Designing a nanobody against a four-helix bundle protein

The target is a four-helix bundle protein from Bacteroidota, possibly one domain of a longer chain. The site considered here brings together its N-terminal end, a central loop with flanking helical turns, and its C-terminal helix and tail.

Target sequence: MRDYKKLEVWNMAVDLSVEVYQATSVFPKSELYGITSQIQRAVISIPSNISEGVGRETEKQFSQYLHFAYGFACELETQLIIANRLEHLSDDSFNSITEKLIHLQKKIFNLNKLLNKQS

Starting nanobody: QVQLQESGGGLVQAGGSLRLSCAASGRTSHLDVYGWFRKAPGKEREFVAAIVTIIDLTYYADSVKGRFAFSRDNAKNTVYLQMNSLKPEDTAVYYCVADDAGFDPEDYGGEDAYWGQGTQVTVSS

Computed backbone of the complex, before any changes:
């Protein structure tokens, strides 16, 4: 049985999710059901799609879920840019989180590319 | 940082076998993918094989499928490439590669990839 909990890409996404939840905890309460909830949903979707892809029967299905995870990572990046321009997210937090997010995007993209080489 | 040391290359007659080893040392717990590439004179580097280590997914170039087998020994932080039914066109320098950010088999210039120094494999007819 494949154990997605041992994948570095999944662990990075989980750790990023915790960091993003911590960073959004200081957002104004007026955003609780606005950009805060959207960012939190997007960041959780990254590791959720990775783990679901590992649980699928084929490498093609795994690749489809990695593509979904990559899409949520891009959505999150957009939302973090907006949160920073609204001054909800400090420059230091933004730079730290986006550096990790870009690394994660590259890792997801390259793993997916490797899977597709065998198709 | 990670250091990769290849061994097991040499001269072999066509139809013969060799087993390459790649020992990884340093901070290896974050490596998701190991691979083998090869470089023949006058050719670009060519993907040979890869393994996603935790879930044991293996991938092979069409030119080596069925002849080469990837394996690993996690206790020794070592990956192996068993090369059977060797052909003169398998002659090349073989490089071990590892990546903590994922690697691109078509674009090995990735910033995070670790490369060994290579081991020569020569297959005579």
């Amino acid at each position: 049985m494949r154990d997605y909990k041992k994948l570095e890409v999944w662990n990075m996404a989980v750790d990023l999710s915790v960091e993003v939840y911590q960073a959004t905890s200081v957002f104004p309460k007026s955003e609780l059901y606005g950009i805060t909830s959207q960012i939190q949903r997007a960041v959780i979707s990254i590791p959720s799609n990775i783990s679901e892809g590992v649980g699928r029967e084929t490498e093609k299905q795994f690749s489809q879920y990695l593509h979904f995870a990559y899409g949520f990572a891009c959505e999150l990046e957009t939302q973090l840019i907006i949160a920073n321009r609204l001054e909800h997210l400090s420059d230091d937090s933004f730079n730290s989180i986006t550096e990790k997010l870009i690394h994660l995007q590259k890792k997801i993209f390259n793993l997916n590319k490797l899977l597709n080489k065998q198709s | 940082q990670v250091q990769l040391q290849e061994s097991g290359g040499g001269l072999v007659q066509a139809g013969g076998s060799l087993r390459l080893s790649c020992a990884a040392s340093g901070r290896t717990s974050h490596l998701d993918v190991y691979g083998w590439f090869r470089k023949a004179p006058g050719k670009e580097r060519e993907f040979v094989a890869a393994i996603v280590t935790i879930i044991d997914l293996t991938y092979y170039a069409d030119s080596v499928k069925g002849r080469f087998a990837f394996s690993r020994d996690n206790a020794k932080n070592t990956v192996y490439l068993q090369m059977n039914s060797l052909k003169p066109e398998d002659t090349a320098v073989y490089y071990c590669v590892a990546d903590d950010a994922g690697f691109d088999p078509e674009d090995y210039g990735g910033e995070d990839a670790y490369w060994g120094q290579g081991t020569q494999v020569t297959v005579s007819s």

Residues are numbered sequentially along each chain, not by an antibody scheme. Every structure and every effect on binding comes from computation, not experiment. Each step makes one or more swaps in the template, the best binder so far. The starting template cannot be reliably placed on the target.

Problem: Would Asp32Phe, in CDR1, improve on the template?

Solution: No, it is a predicted setback. An aromatic ring replaces an acid, but neither version settles into a dependable position, so contacts cannot explain the result.

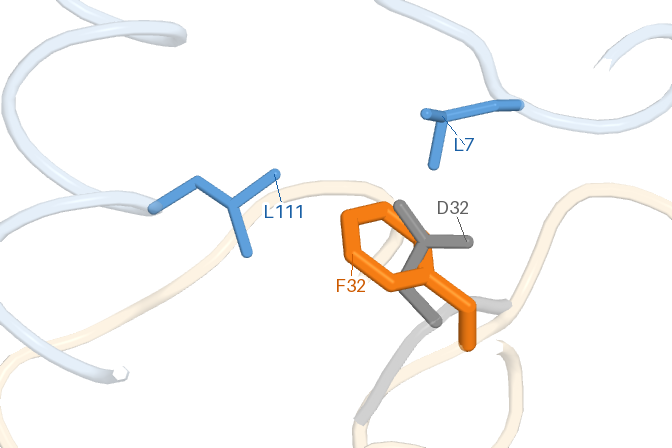
Asp32Phe near target Leu7 and Leu111, with the old binder laid onto the new pose; close-ups show old side chains in gray, new ones in orange and target residues in blue. Each close-up shows one of several predicted models, with close polar atoms joined by dashes; the discussion ignores those that don't recur across predictions.

Problem: Can I order Asp32Glu/Gly102Gln/Asp104Ser without worrying about losing binding?

Solution: No, predicted binding drops. These CDR1 and CDR3 swaps leave the placement uncertain, and none can be singled out.

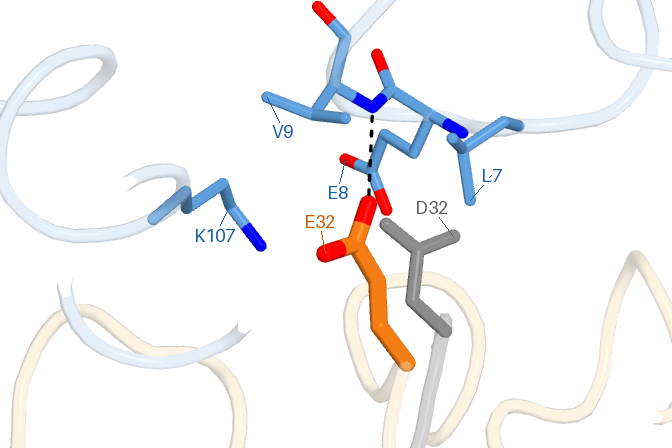
Asp32Glu with target Leu7, Glu8, Val9 and Lys107.

Problem: How does Ala101Gln/Gly102Leu/Phe103Leu, in CDR3, alter the interaction?

Solution: The modelled interaction is diminished. There is still no trustworthy pose from which to read a cause, and the starting design remains the template.

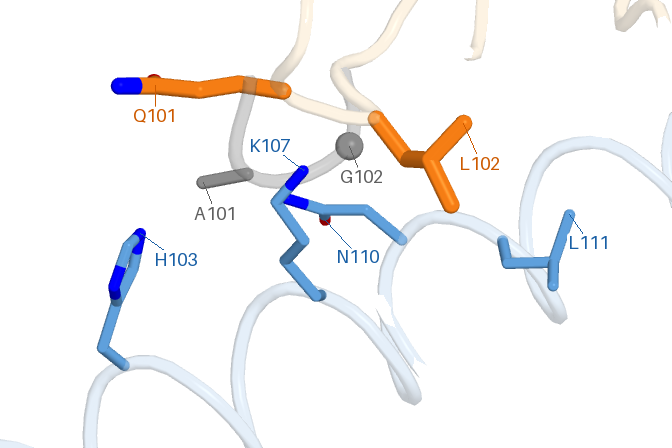
Ala101Gln and Gly102Leu with target His103, Lys107, Asn110 and Leu111.

Problem: Should I expect Ile55Arg, in CDR2, to boost binding?

Solution: Yes, a large boost is predicted, and this becomes the template. The binder now takes up a defined position. A long, charged side chain may suit the polar target loop better than isoleucine, but Arg55 only grazes target Arg56 and Glu57, too little to explain the gain.

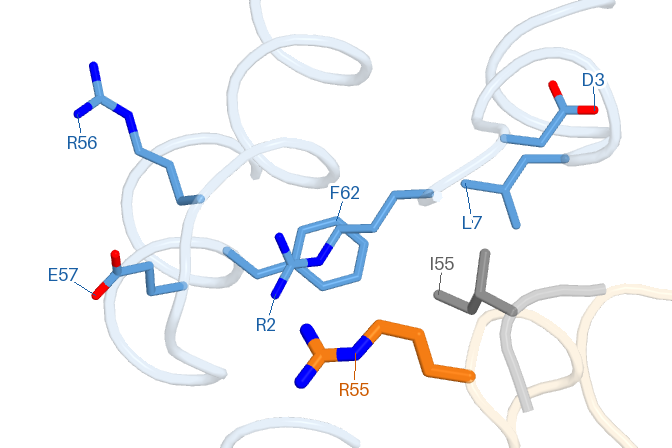
Ile55Arg with target Arg2, Asp3, Leu7, Arg56, Glu57 and Phe62.

Problem: True or false: Tyr59Arg, in CDR2, weakens predicted binding.

Solution: False, predicted binding strengthens, and the swap is kept. The tyrosine hydrogen-bonds to target Glu59 and rests against Leu114, Leu115 and Gln118. Arginine forms a salt bridge with that glutamate, hydrogen-bonds to the target backbone at Leu115 and Lys117, and lies along those residues and Ser119. Its positive charge plausibly suits both the acid and the carbonyls exposed at the helix end. Binder Phe47 and Leu57 also gain packing on target Leu114 and Phe62, respectively.

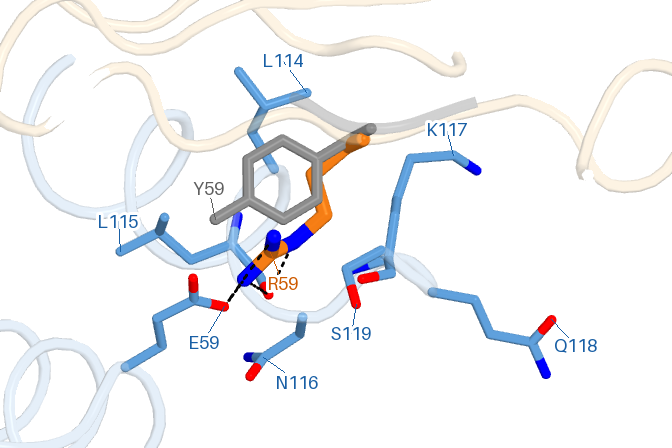
Tyr59Arg with target Glu59 and Leu114 through Ser119.

Problem: Does Asp32Asn/Asp100Asn/Asp112Ser impair binding?

Solution: Yes, modelled binding is impaired. In CDR3, the binder's Asp100 and Asp112 form salt bridges with target Lys107, which their neutral replacements hardly reach. Asn32 still lies against target Leu7 and Glu8, while binder Phe47 loses its packing. Removing so much negative charge near a lysine probably costs something, though no swap is isolated.

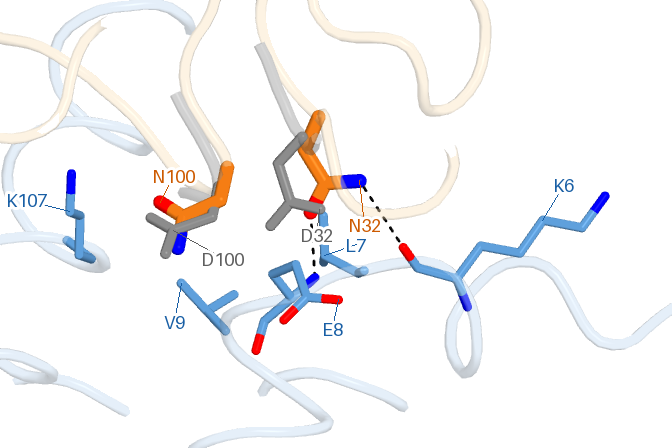
Asp32Asn and Asp100Asn with target Lys6 through Val9 and Lys107.

Problem: Would Gly102Asp, in CDR3, improve on the template?

Solution: No, the prediction is a setback. The glycine sits in light contact with target Lys107, Asn110 and Leu111. Aspartate gains a hydrogen bond to Asn110, but binder Asp99 loses its salt bridge to target Lys107, and binder Phe47 leaves target Leu114. The new side chain may unsettle the loop's fit.

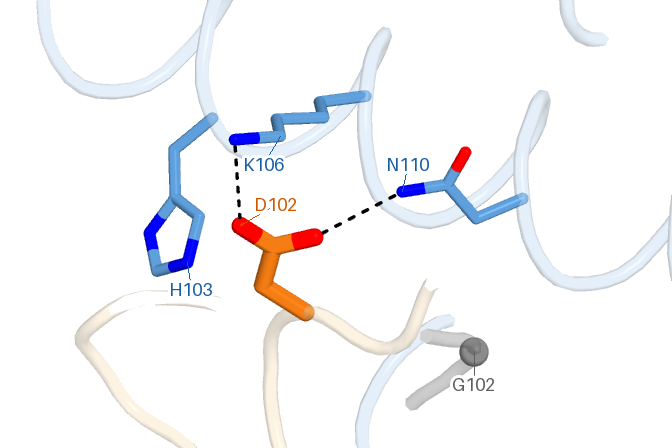
Gly102Asp with target His103, Lys106 and Asn110, the old binder laid onto the new pose.

Problem: Can I order Asp112Lys without worrying about losing binding?

Solution: Yes, predicted binding holds about steady, and the template stays. The salt bridge to target Lys107 gives way to packing against target His103. That even a charge reversal is tolerated suggests this bridge is dispensable.

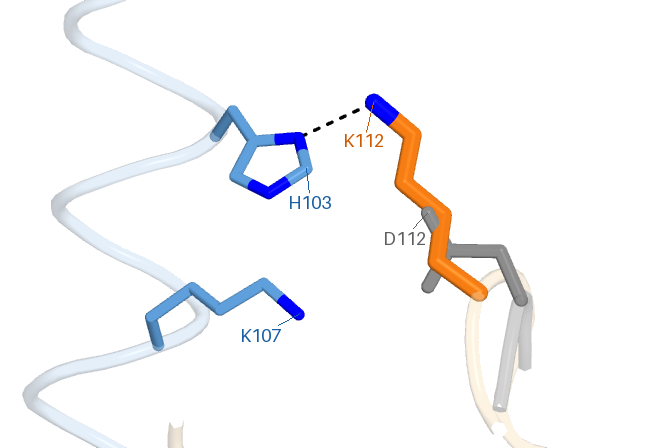
Asp112Lys with target His103 and Lys107.

Problem: How does Asp32Ser alter the interaction?

Solution: The computed interaction is greatly diminished. The aspartate nestles against target Leu7 and Glu8 and hydrogen-bonds to the backbone of Glu8 and Val9. Serine keeps only the Glu8 bond, and binder His30 and Phe47 lose packing. In this template, the smaller residue seems to anchor CDR1 less well at the start of the target's first helix.

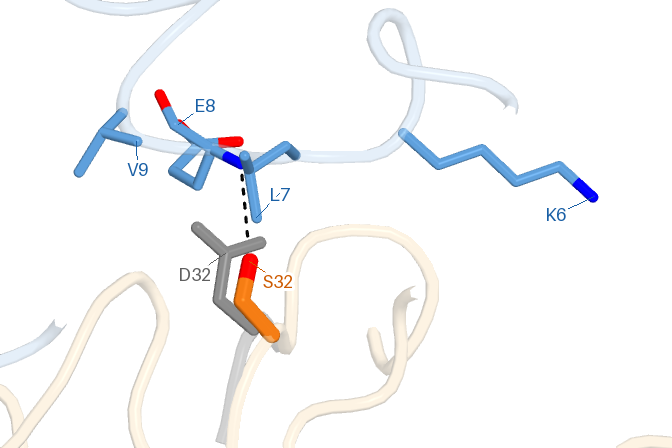
Asp32Ser with target Lys6, Leu7, Glu8 and Val9.

Problem: Should I expect Glu106Asp, in CDR3, to boost binding?

Solution: Yes, a boost is predicted, and the swap joins the template. The glutamate pairs with target Lys113, whereas aspartate forms salt bridges with both Lys113 and Lys117. The shorter side chain apparently holds its charge between these lysines, a helical turn apart. Binder Asp62 also gains a hydrogen bond to target Gln118.

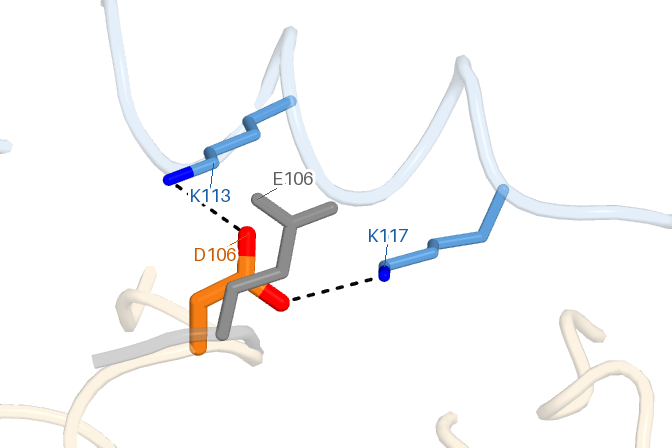
Glu106Asp with target Lys113 and Lys117.

Problem: True or false: Gly102Ser weakens predicted binding.

Solution: True, predicted binding is weaker. Unlike glycine, serine hydrogen-bonds to target Lys107 and the Leu111 backbone, and fits against Asn110 and Leu111. However, binder Arg55 loses its bond to the target's Glu57 backbone, and binder Asp62 its bond to target Gln118. These distant losses may outweigh the local gain.

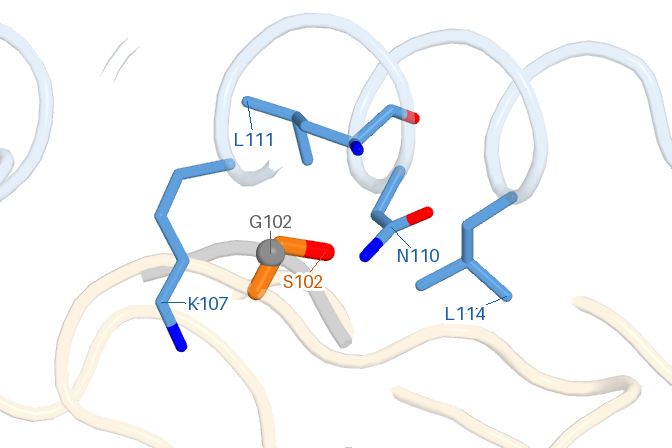
Gly102Ser with target Lys107, Asn110, Leu111 and Leu114.

Problem: Does Asp106Asn impair binding?

Solution: Yes, the model predicts impaired binding. The salt bridges to target Lys113 and Lys117 vanish, and asparagine finds no lasting partner. Binder Tyr60 also lets go of the target's tail. Since the two side chains are similar in size, charge is probably what matters.

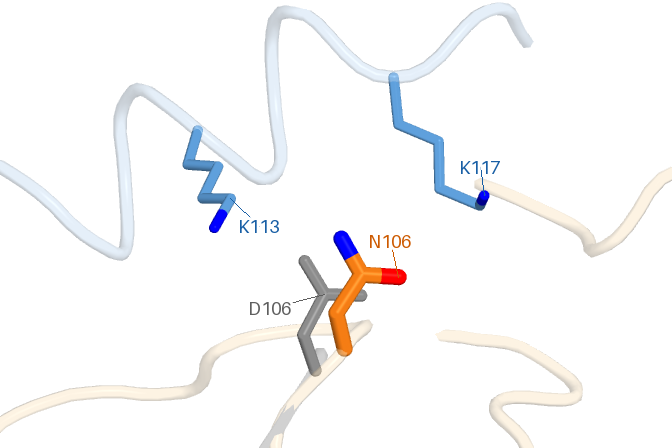
Asp106Asn with target Lys113 and Lys117.

Problem: Would Leu57Phe/Gly102Asn/Asp106Asn improve on the template?

Solution: No, it is a large predicted setback. The template's Leu57, in CDR2, rests on target Glu59 and Phe62, but this variant cannot be reliably placed at all. Asp106Asn is unfavorable alone, and the added bulk at binder positions 57 and 102 may compound that.

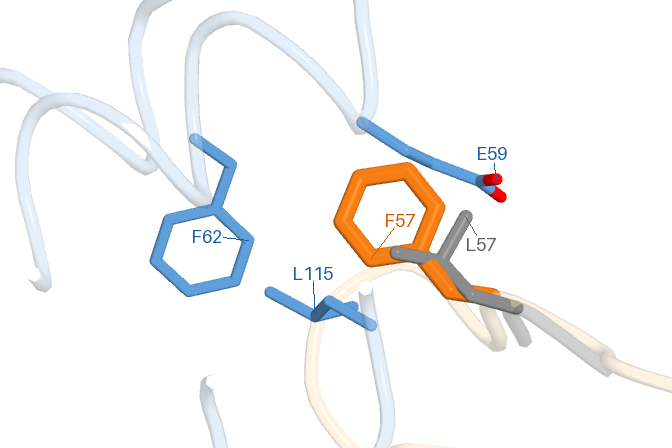
Leu57Phe with target Glu59, Phe62 and Leu115.

Problem: Can I order Leu57Val/Asp100Phe/Asp104Glu without worrying about losing binding?

Solution: No, predicted binding drops sharply. Val57 touches target Leu115 instead of Phe62, and binder residue 100 moves from target Glu8 to Leu114. The binder's Asp104 lies against target Asn110 and forms a salt bridge with Lys113, whereas glutamate holds no stable contact. Binder Phe47 and Tyr60 lose contacts too, suggesting a broad rearrangement that cannot be pinned on one swap.

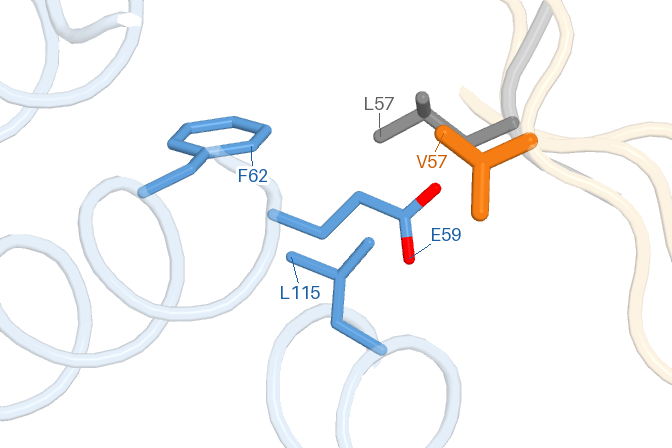
Leu57Val with target Glu59, Phe62 and Leu115.

Problem: How does Asp32Ser/Leu57Ser/Gly102Ser alter the interaction?

Solution: The predicted interaction is enhanced, and all three swaps are kept. Ser57 trades leucine's packing for a hydrogen bond to target Glu59, and binder Arg55 gains a salt bridge to the same acid. Ser102 hydrogen-bonds to target Lys107 and Leu111, while Ser32 retains only the bond to target Glu8's backbone. Asp32Ser and Gly102Ser each fare worse alone, the former on an earlier template, so their effects seem to depend on context. Leu57Ser may let the loops settle differently, but it is never tested alone.

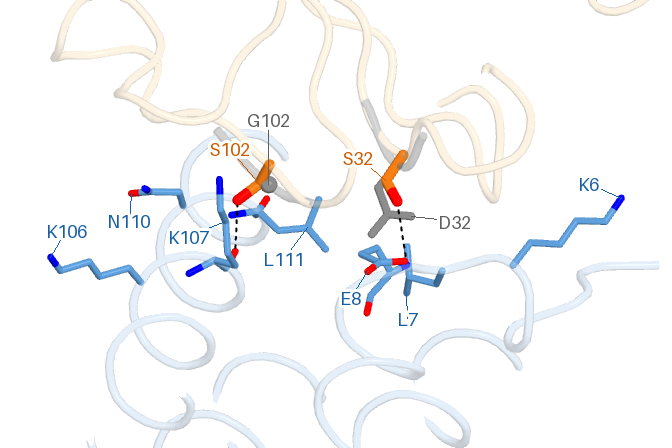
Asp32Ser and Gly102Ser with target Lys6 through Glu8, Lys106, Lys107, Asn110 and Leu111.

This last template is the best overall, with a confidently modelled interface and far better predicted binding than the start. It carries Asp32Ser/Ile55Arg/Leu57Ser/Tyr59Arg/Gly102Ser/Glu106Asp.

Final nanobody: QVQLQESGGGLVQAGGSLRLSCAASGRTSHLSVYGWFRKAPGKEREFVAAIVTIRDSTRYADSVKGRFAFSRDNAKNTVYLQMNSLKPEDTAVYYCVADDASFDPDDYGGEDAYWGQGTQVTVSS

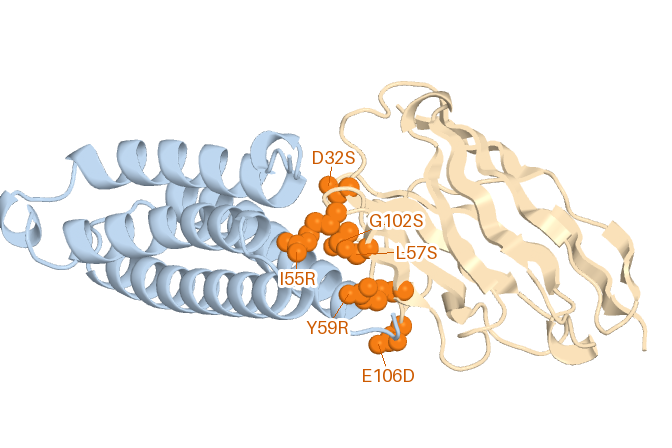
The final complex, with the target pale blue, the binder pale orange and side chains that differ from the start as orange spheres.

For this target, the predictions favor complementary charges around a hydrophobic patch. In CDR2, they favor arginines at 55 and 59, which reach target Glu59 and nearby backbone. In CDR3, they favor aspartates facing the target's lysines: 106 most clearly, for Lys113 and Lys117, and probably 104 for Lys113 and 99 for Lys107. Binder position 112 is more forgiving. The binder's nonpolar Val33, Phe47, Val52, Phe103 and Pro105 cover the patch formed by target Leu111, Leu114 and Leu115, while binder Tyr60, Asp62 and Lys65 hold the target's tail.

Serines at binder positions 32, 57 and 102 are favored as a set. The predictions argue against introducing serine at 32 or 102 alone, enlarging 102 further, neutralizing 106, or stripping several acids near target Lys107 at once.